Nanobody substitutions against a SEL1-like repeat protein

The target is a SEL1-like repeat protein from Butyricicoccus, possibly a single domain of it: MKHINPGEQFRIPMDAVEDDVEKSGNKRLKTIWEKIQQEQDVDAMEYMSLAYIYGNSGLPASLEKGIGFLHLAAQGGCTTAQHYMADCYAYGIGVPQNIGLACRYYRLSTQDSDDELRETARRQLERLQTY

The starting binder is a nanobody (VHH), numbered sequentially along its chain: DVQLQESGGGLVQAGGSLRLSCAASGSLLDFYRVGWWRQAPGKEREFVARIIVIRGEELADSVKGRFTISIDSAENTLALQMNRLKPEDTAVYYCFASRKRSYWGQGTQVTVSS

Predicted structure:
């Protein structure tokens, strides 16, 4: 892969997100959104991804927007997001299936200190490497 | 932080069923993964079942076809339905909820007699 262009596949509709955040009336969500815009805070990106996936905090549910923020957080080094981005690639969830990228992201996510996340990643690597 | 409390453990004869429940102090929908691990005496803790928000359910091979995991969002509880129990299922069962880190309950004992 020469260059993954996140803007082409993972473009986040910034105006739509701004509108969603304003309509939510949620002060915490507005702070999270400001951290993303001002600081490129990967933890804030991860928060936004889950909020969109579930439709929490007054956001309308959107798997597409949720995966977009998940990808941004994963590129920024969030190991939790790297794990779930690996799931997306392994199963073709919101992106075309790509076992190579799935394995790369699972390996990155094993650097996390959380035993449950590391065990999950290792199980997936064993499965996918025999695939 | 979230606090998790398991219930529903007990003594059951082989072939029987139990339903474990896990109550959470915060919304289970705030987590990427929720599930169950177990630990038998003298053994390492092992994965049993989990629900992964973007991928669905995953069960350990040793319990596939016998155990079912579910979330009741209205009651904010996680359940593990355990059928056709075997003596080797005897363990303390721990529920977990995971996002950036995992939070664990204190465990409930399940004992399956021959």
């Amino acid at each position: 892969m020469k260059h993954i262009n996140p803007g082409e596949q993972f473009r986040i509709p910034m105006d739509a997100v701004e509108d969603d955040v304003e309509k939510s009336g949620n002060k915490r969500l507005k702070t999270i959104w400001e951290k993303i815009q001002q600081e490129q805070d990967v933890d804030a990106m991860e928060y936004m991804s889950l909020a969109y996936i579930y439709g929490n905090s007054g956001l309308p549910a959107s798997l597409e927007k949720g995966i977009g923020f998940l990808h941004l957080a994963a590129q920024g080094g969030c190991t939790t997001a790297q794990h779930y981005m690996a799931d997306c690639y392994a199963y073709g969830i919101g992106v075309p299936q790509n076992i190579g990228l799935a394995c790369r992201y699972y390996r990155l996510s094993t650097q996390d200190s959380d035993d449950e996340l590391r065990e999950t990643a290792r199980r997936q690597l064993e499965r996918l490497q025999t695939y | 932080d979230v606090q998790l409390q398991e219930s529903g453990g007990g003594l059951v004869q082989a072939g029987g069923s139990l339903r474990l429940s896990c109550a959470a102090s915060g919304s289970l929908l705030d987590f990427y993964r929720v599930g169950w691990w177990r630990q038998a005496p003298g053994k390492e803790r092992e994965f049993v079942a989990r629900i992964i928000v973007i991928r669905g359910e995953e069960l350990a091979d040793s319990v596939k076809g016998r155990f079912t995991i579910s979330i009741d969002s209205a009651e904010n509880t996680l359940a593990l339905q355990m059928n056709r129990l075997k003596p080797e299922d005897t363990a303390v069962y721990y529920c977990f909820a995971s996002r950036k880190r995992s939070y664990w309950g204190q465990g409930t004992q399940v004992t399956v007699s021959s």

Every structure and every verdict on binding here comes from prediction, and none has been measured.

1. The first variant pairs I54V in CDR2 with S102R in CDR3. The binder's Ile54 lies against the target's Ile53, Tyr84 and Asp87, while Ser102 hydrogen-bonds to the target's loop residue Asp114. The pair ranks far higher than the starting design and becomes the current lead. Val54 settles against Tyr84 and Cys88, and Arg102 forms salt bridges with Asp114, Asp115 and Glu116. The binder's Ser27 also picks up a hydrogen bond to the target's Asn56. A long, positive side chain is a natural match for three consecutive acids, but the substitutions arrive together, so neither can claim the gain alone.

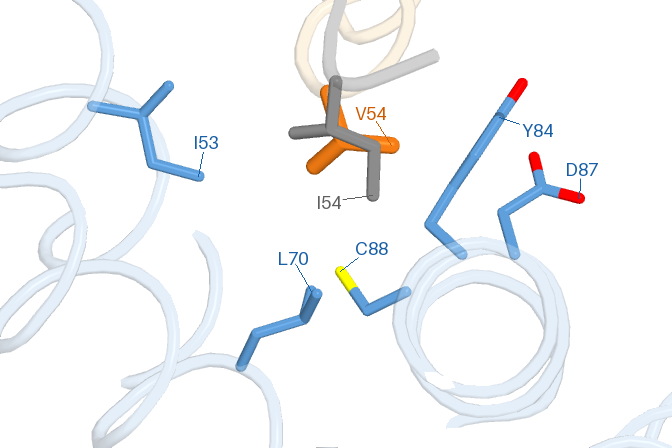
I54V, with the old side chain in gray, the new one in orange and target residues, including Ile53, Tyr84, Asp87 and Cys88, in blue. These views use one predicted model apiece and draw its polar contacts as dashes; a bond that most other predictions lack is treated as absent in the text.

2. R33Y changes a CDR1 arginine that rests on the target's Tyr84 and Leu117 and forms salt bridges with Asp114 and Glu116. The substitution is predicted to be very harmful, and the nanobody can no longer be placed with confidence. Tyrosine could in principle pack against the same surface, but it brings no charge to the two carboxylates, which probably matters.

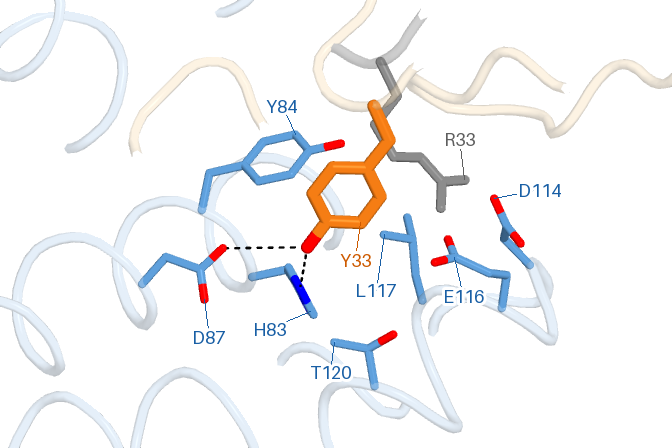
R33Y, shown with the target's Tyr84, Asp114, Glu116 and Leu117.

3. In CDR2, R50L replaces another arginine paired with the target's Glu116. This variant is far inferior to the current lead by the score and yields no reliable binding mode. Leucine is shorter and cannot make a salt bridge, so the acidic patch seems to need this partner even with Arg33 and Arg102 still present.

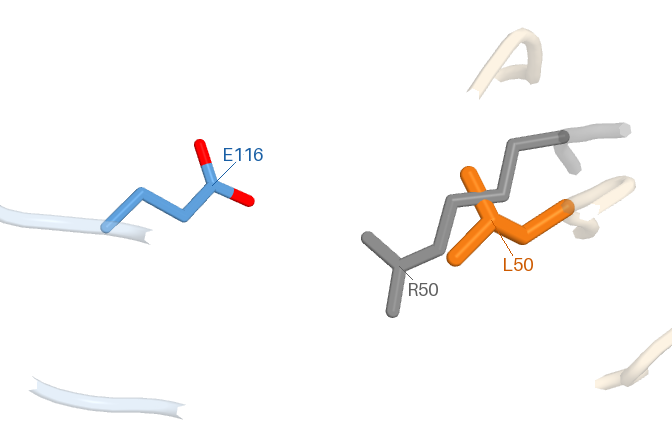
R50L beside the target's Glu116.

4. Y32R alters the CDR1 tyrosine that hydrogen-bonds to the target's Glu46 and packs against Glu46, Leu50, Thr80 and Tyr84. It ranks much lower. Arg32 does form a salt bridge with Glu46, hydrogen-bonds to that residue's backbone and to Ser49, and keeps contact with Leu50 and Tyr84. However, the binder's Ser27 and Phe31 lose their hydrogen bonds to Asn56 and Tyr54, and its Arg50 ends up near the target's Arg123, a like charge. Fitting in the long side chain may disturb the rest of the interface by more than the new ion pair is worth.

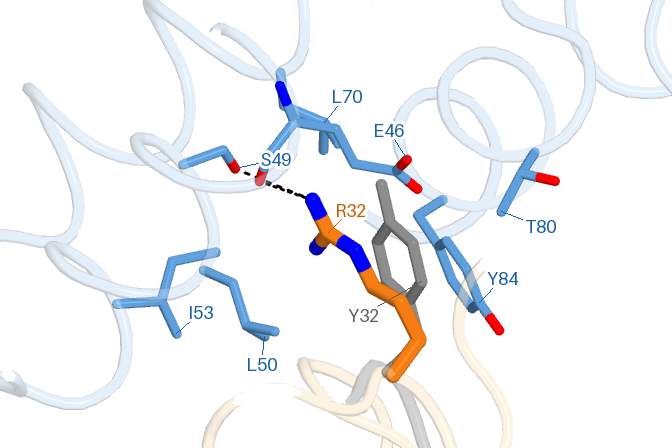
Y32R among the target's Glu46, Ser49, Leu50, Thr80 and Tyr84.

5. Also in CDR1, D30G removes an aspartate that forms a salt bridge with the target's Arg28. The change is computed to be strongly unfavorable, with no trustworthy complex to inspect. Glycine gives up the charge and makes the backbone more flexible, and either effect could loosen the loop's hold.

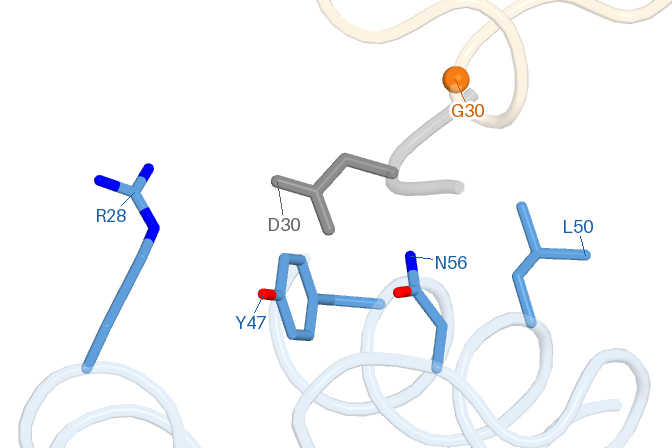
D30G with the target's Arg28, Tyr47, Leu50 and Asn56.

6. R33N returns to the CDR1 arginine that spans the target's Tyr84, Leu117, Asp114 and Glu116. The variant falls far below the current lead in rank, and its placement is uncertain. Asparagine can donate hydrogen bonds, but it is short and neutral. Taken with the tyrosine result, this suggests that polarity is a poor replacement for arginine's reach and charge.

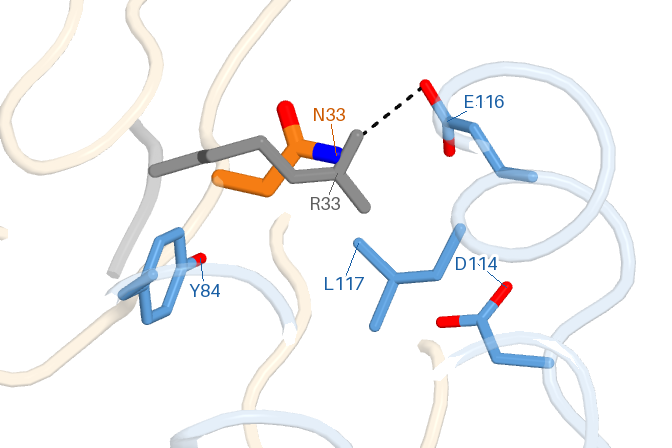
R33N, shown with the target's Tyr84, Asp114, Glu116 and Leu117.

7. F31L changes a CDR1 residue that engages the target through a backbone hydrogen bond to Tyr54. The substitution is predicted to be highly harmful, and no dependable pose emerges. The contacts do not explain this, since leucine offers the same backbone. Perhaps the aromatic ring supports the shape of the loop.

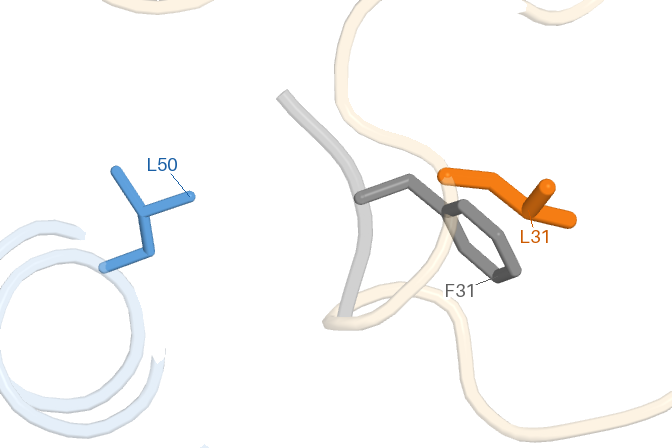
F31L near the target's Leu50.

8. V53I adds one carbon to a CDR2 valine that sits against Leu50, Ile53 and Tyr54 on a target helix. By the score the variant is much inferior, and the prediction does not settle on a convincing arrangement. Isoleucine is both hydrophobic and branched like valine, so the likeliest explanation is that this spot has little spare room.

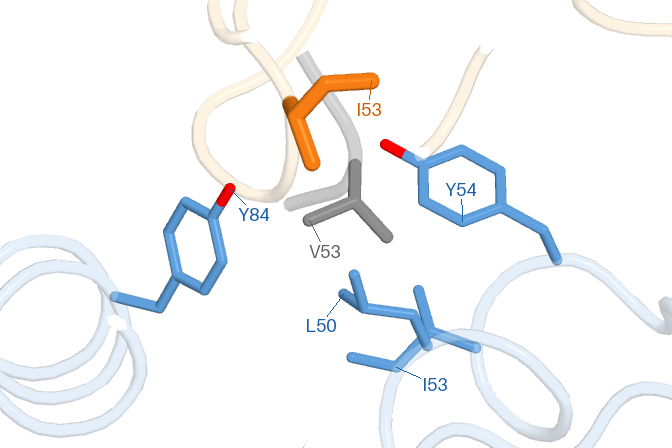
V53I facing the target's Leu50, Ile53, Tyr54 and Tyr84.

9. R33S in CDR1 is combined with R102G in CDR3. Arg33 contacts the target's Tyr84, Leu117, Asp114 and Glu116, and Arg102 pairs with Asp114, Asp115 and Glu116. The variant ranks lower than the current lead. The nanobody shifts, with Ser33 touching and hydrogen-bonding to Tyr84 and the Gly102 backbone bonding to Asp114. The binder's Val54 and Arg55 now reach Ile93, and Phe96 meets Glu116, but the Arg50 salt bridge and the hydrogen bonds from Ser27 and Tyr32 disappear. Lost charge pairing is the probable cost, though it cannot be divided between the substitutions. The new contacts may explain why the drop is milder than with Tyr33 or Asn33.

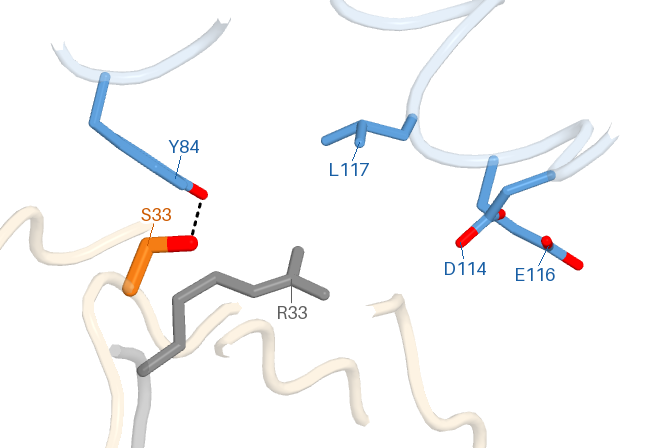
R33S with the target's Tyr84, Asp114, Glu116 and Leu117.

10. I52T puts a smaller, more polar residue in place of a CDR2 isoleucine that packs against the target's Tyr84. The substitution is computed to be favorable, and this variant becomes the current lead, carrying I54V and S102R with it. Thr52 itself only grazes Tyr54 and Tyr84. The gains are next door, where the binder's Val53 now reaches Tyr84 and Val54 adds Asp87 and Ile93. Trimming position 52 plausibly lets the rest of the loop seat more closely.

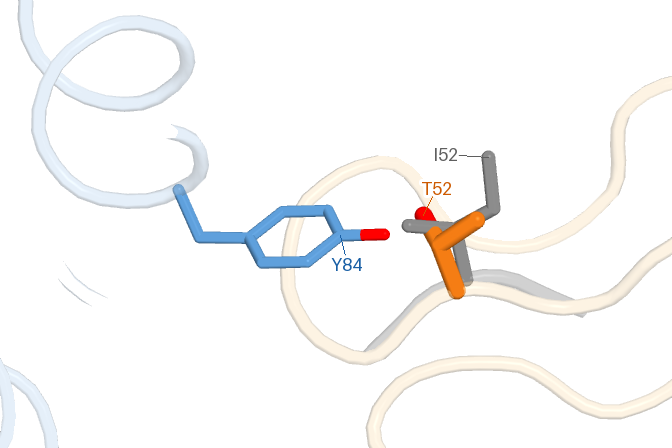
I52T beside the target's Tyr84.

11. K100R exchanges one basic residue for another in CDR3, where the lysine forms salt bridges with the target's Asp43 and Glu46. It is predicted to be harmless, ranking about level with the current lead, which keeps its lysine. Arg100 preserves both salt bridges and adds some packing against Asp43. Either way of supplying the positive charge appears to serve.

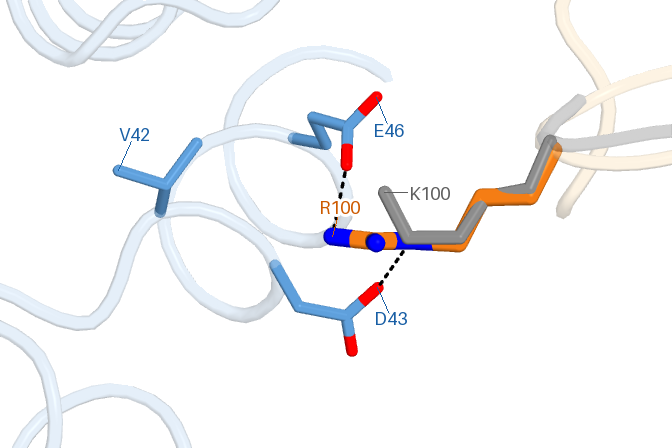
K100R with the target's Val42, Asp43 and Glu46.

12. S98N enlarges a CDR3 serine that makes only slight contact with the target's Asp114. The variant ranks much lower. Asn98 gains a hydrogen bond to Asp114, while the binder's Arg33 loses its packing against Leu117. The larger side chain may crowd Arg33, which uses the same aspartate, although these modest changes do not fully account for so large a drop.

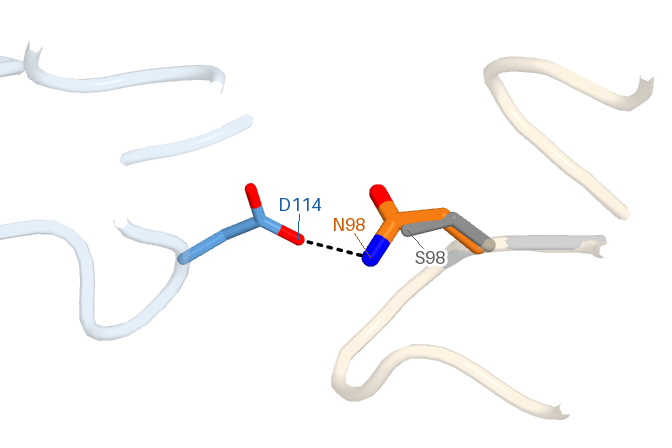
S98N next to the target's Asp114.

13. Y32F in CDR1 comes together with V54A in CDR2. In the current lead, Tyr32 hydrogen-bonds to the target's Glu46 and contacts Leu50, Leu70, Thr80 and Tyr84, while Val54 rests on Tyr84, Asp87, Cys88 and Ile93. The combination is computed to be very unfavorable and leaves the binding mode unresolved. One substitution removes a hydroxyl and the other removes two methyl groups from a well-packed position. Either loss, or both, could be responsible.

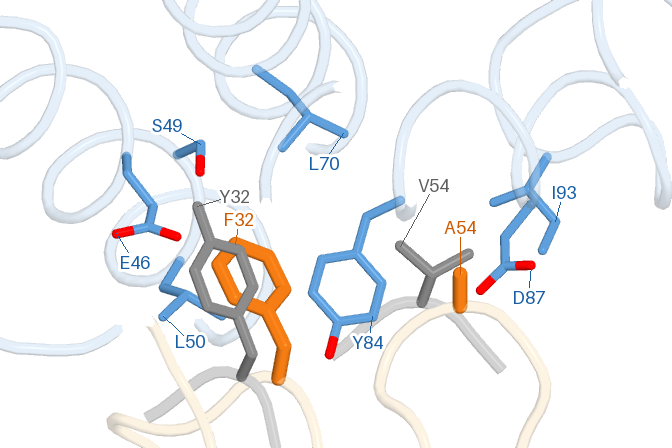
Y32F and V54A, with target residues including Glu46, Leu50, Tyr84, Asp87 and Ile93.

14. Y32I changes the same CDR1 tyrosine on its own, again at the spot bounded by the target's Glu46, Leu50, Leu70, Thr80 and Tyr84. It is far inferior by the score, and the nanobody finds no well-defined position. Isoleucine has no hydrogen-bonding group and branches close to the backbone, so hydrophobicity alone does not seem to satisfy this partly polar site.

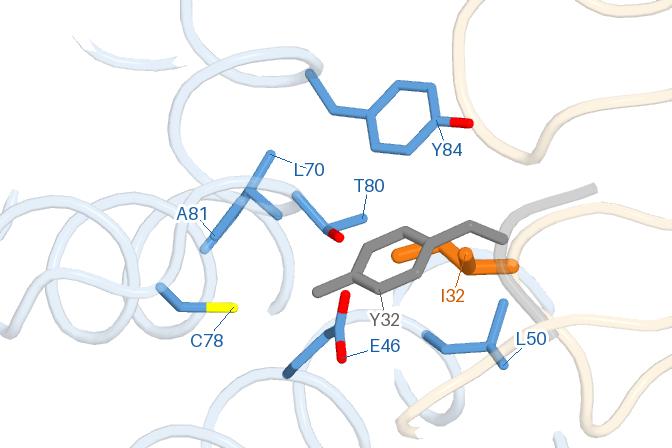
Y32I among the target's Glu46, Leu50, Leu70, Thr80 and Tyr84.

15. V53D in CDR2 is paired with S98N in CDR3. Val53 is nestled against the target's Leu50, Ile53, Tyr54 and Tyr84, and Ser98 just brushes Asp114. Together they are predicted to be severely harmful, and the modelled complex is too uncertain to interpret. Burying a carboxylate in that hydrophobic patch should be costly, but S98N is already strongly unfavorable alone, so the effect of V53D cannot be isolated.

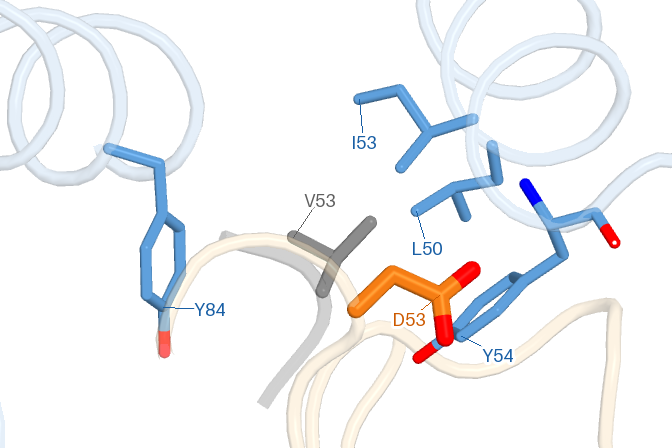
The V53D variant laid onto the earlier design's pose, with the target's Leu50, Ile53, Tyr54 and Tyr84.

16. Y32D places a short acid at the CDR1 position where tyrosine hydrogen-bonds to the target's Glu46 and touches Leu50, Leu70, Thr80 and Tyr84. The variant ranks far higher and becomes the current lead. Asp32 packs against Leu50 and Tyr84 and hydrogen-bonds to Tyr84, despite lying near the like charge of Glu46. The binder's Asp30 gains a hydrogen bond to Tyr47, and Arg33 and Arg50 both pack against Glu116, while the bond from Ser27 to Asn56 is lost. Charge alone would have favored arginine here. A small polar side chain may instead let the neighboring residues sit better while still making a hydrogen bond, a combination that arginine, phenylalanine and isoleucine do not offer.

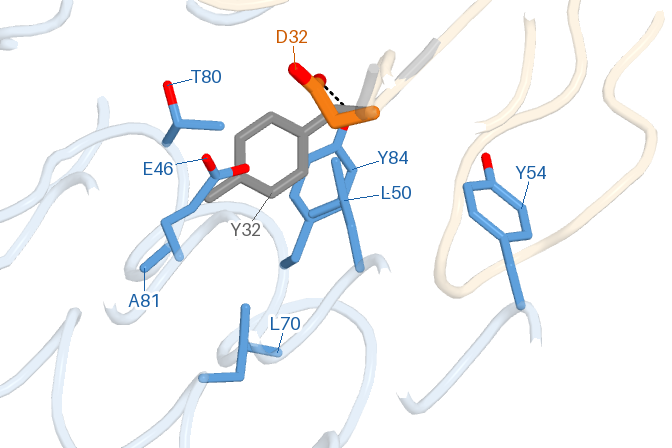
Y32D with the target's Glu46, Leu50, Tyr54, Thr80 and Tyr84.

The best design overall is variant 16, which carries Y32D, I52T, I54V and S102R, ranks far above the starting nanobody and has a confidently predicted interface: DVQLQESGGGLVQAGGSLRLSCAASGSLLDFDRVGWWRQAPGKEREFVARITVVRGEELADSVKGRFTISIDSAENTLALQMNRLKPEDTAVYYCFASRKRRYWGQGTQVTVSS

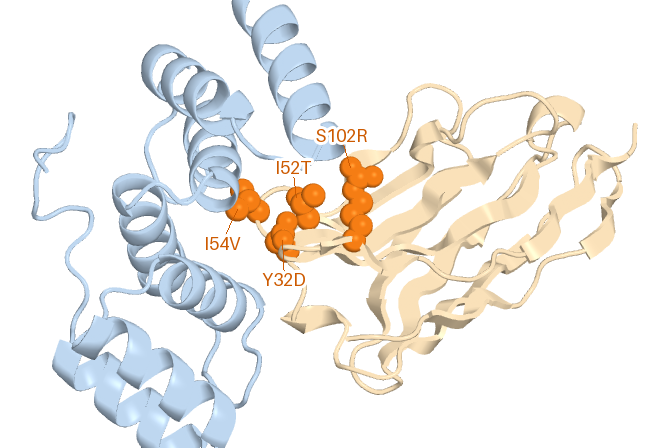
The whole final complex, with the target in pale blue, the binder in pale orange and the side chains that differ from the start as orange spheres.

For this target, the predictions favor positive charge against two acidic regions. The binder's Arg33, Arg50 and Arg102 cover the target's Asp114, Asp115 and Glu116, while Arg99 and either lysine or arginine at position 100 meet Glu46 and Asp43. Alongside these, they favor compact side chains on the helical surface around Tyr84, with threonine at binder position 52, valine at 53 against Leu50, Ile53 and Tyr54, and valine at 54 against Cys88 and Ile93, though Val54 was introduced only together with Arg102. In CDR1 they favor Asp30 opposite the target's Arg28, the retained Phe31, and a short, polar Asp32 bonded to Tyr84.

The changes to avoid, by these predictions, are neutral replacements for Arg33 or Arg50, extra bulk at 53 or 98, glycine at 30, leucine at 31, and arginine or isoleucine at 32. A new salt bridge or hydrogen bond is no assurance of stronger predicted binding, as Arg32 and Asn98 show, and what happens to the surrounding contacts appears to count at least as much.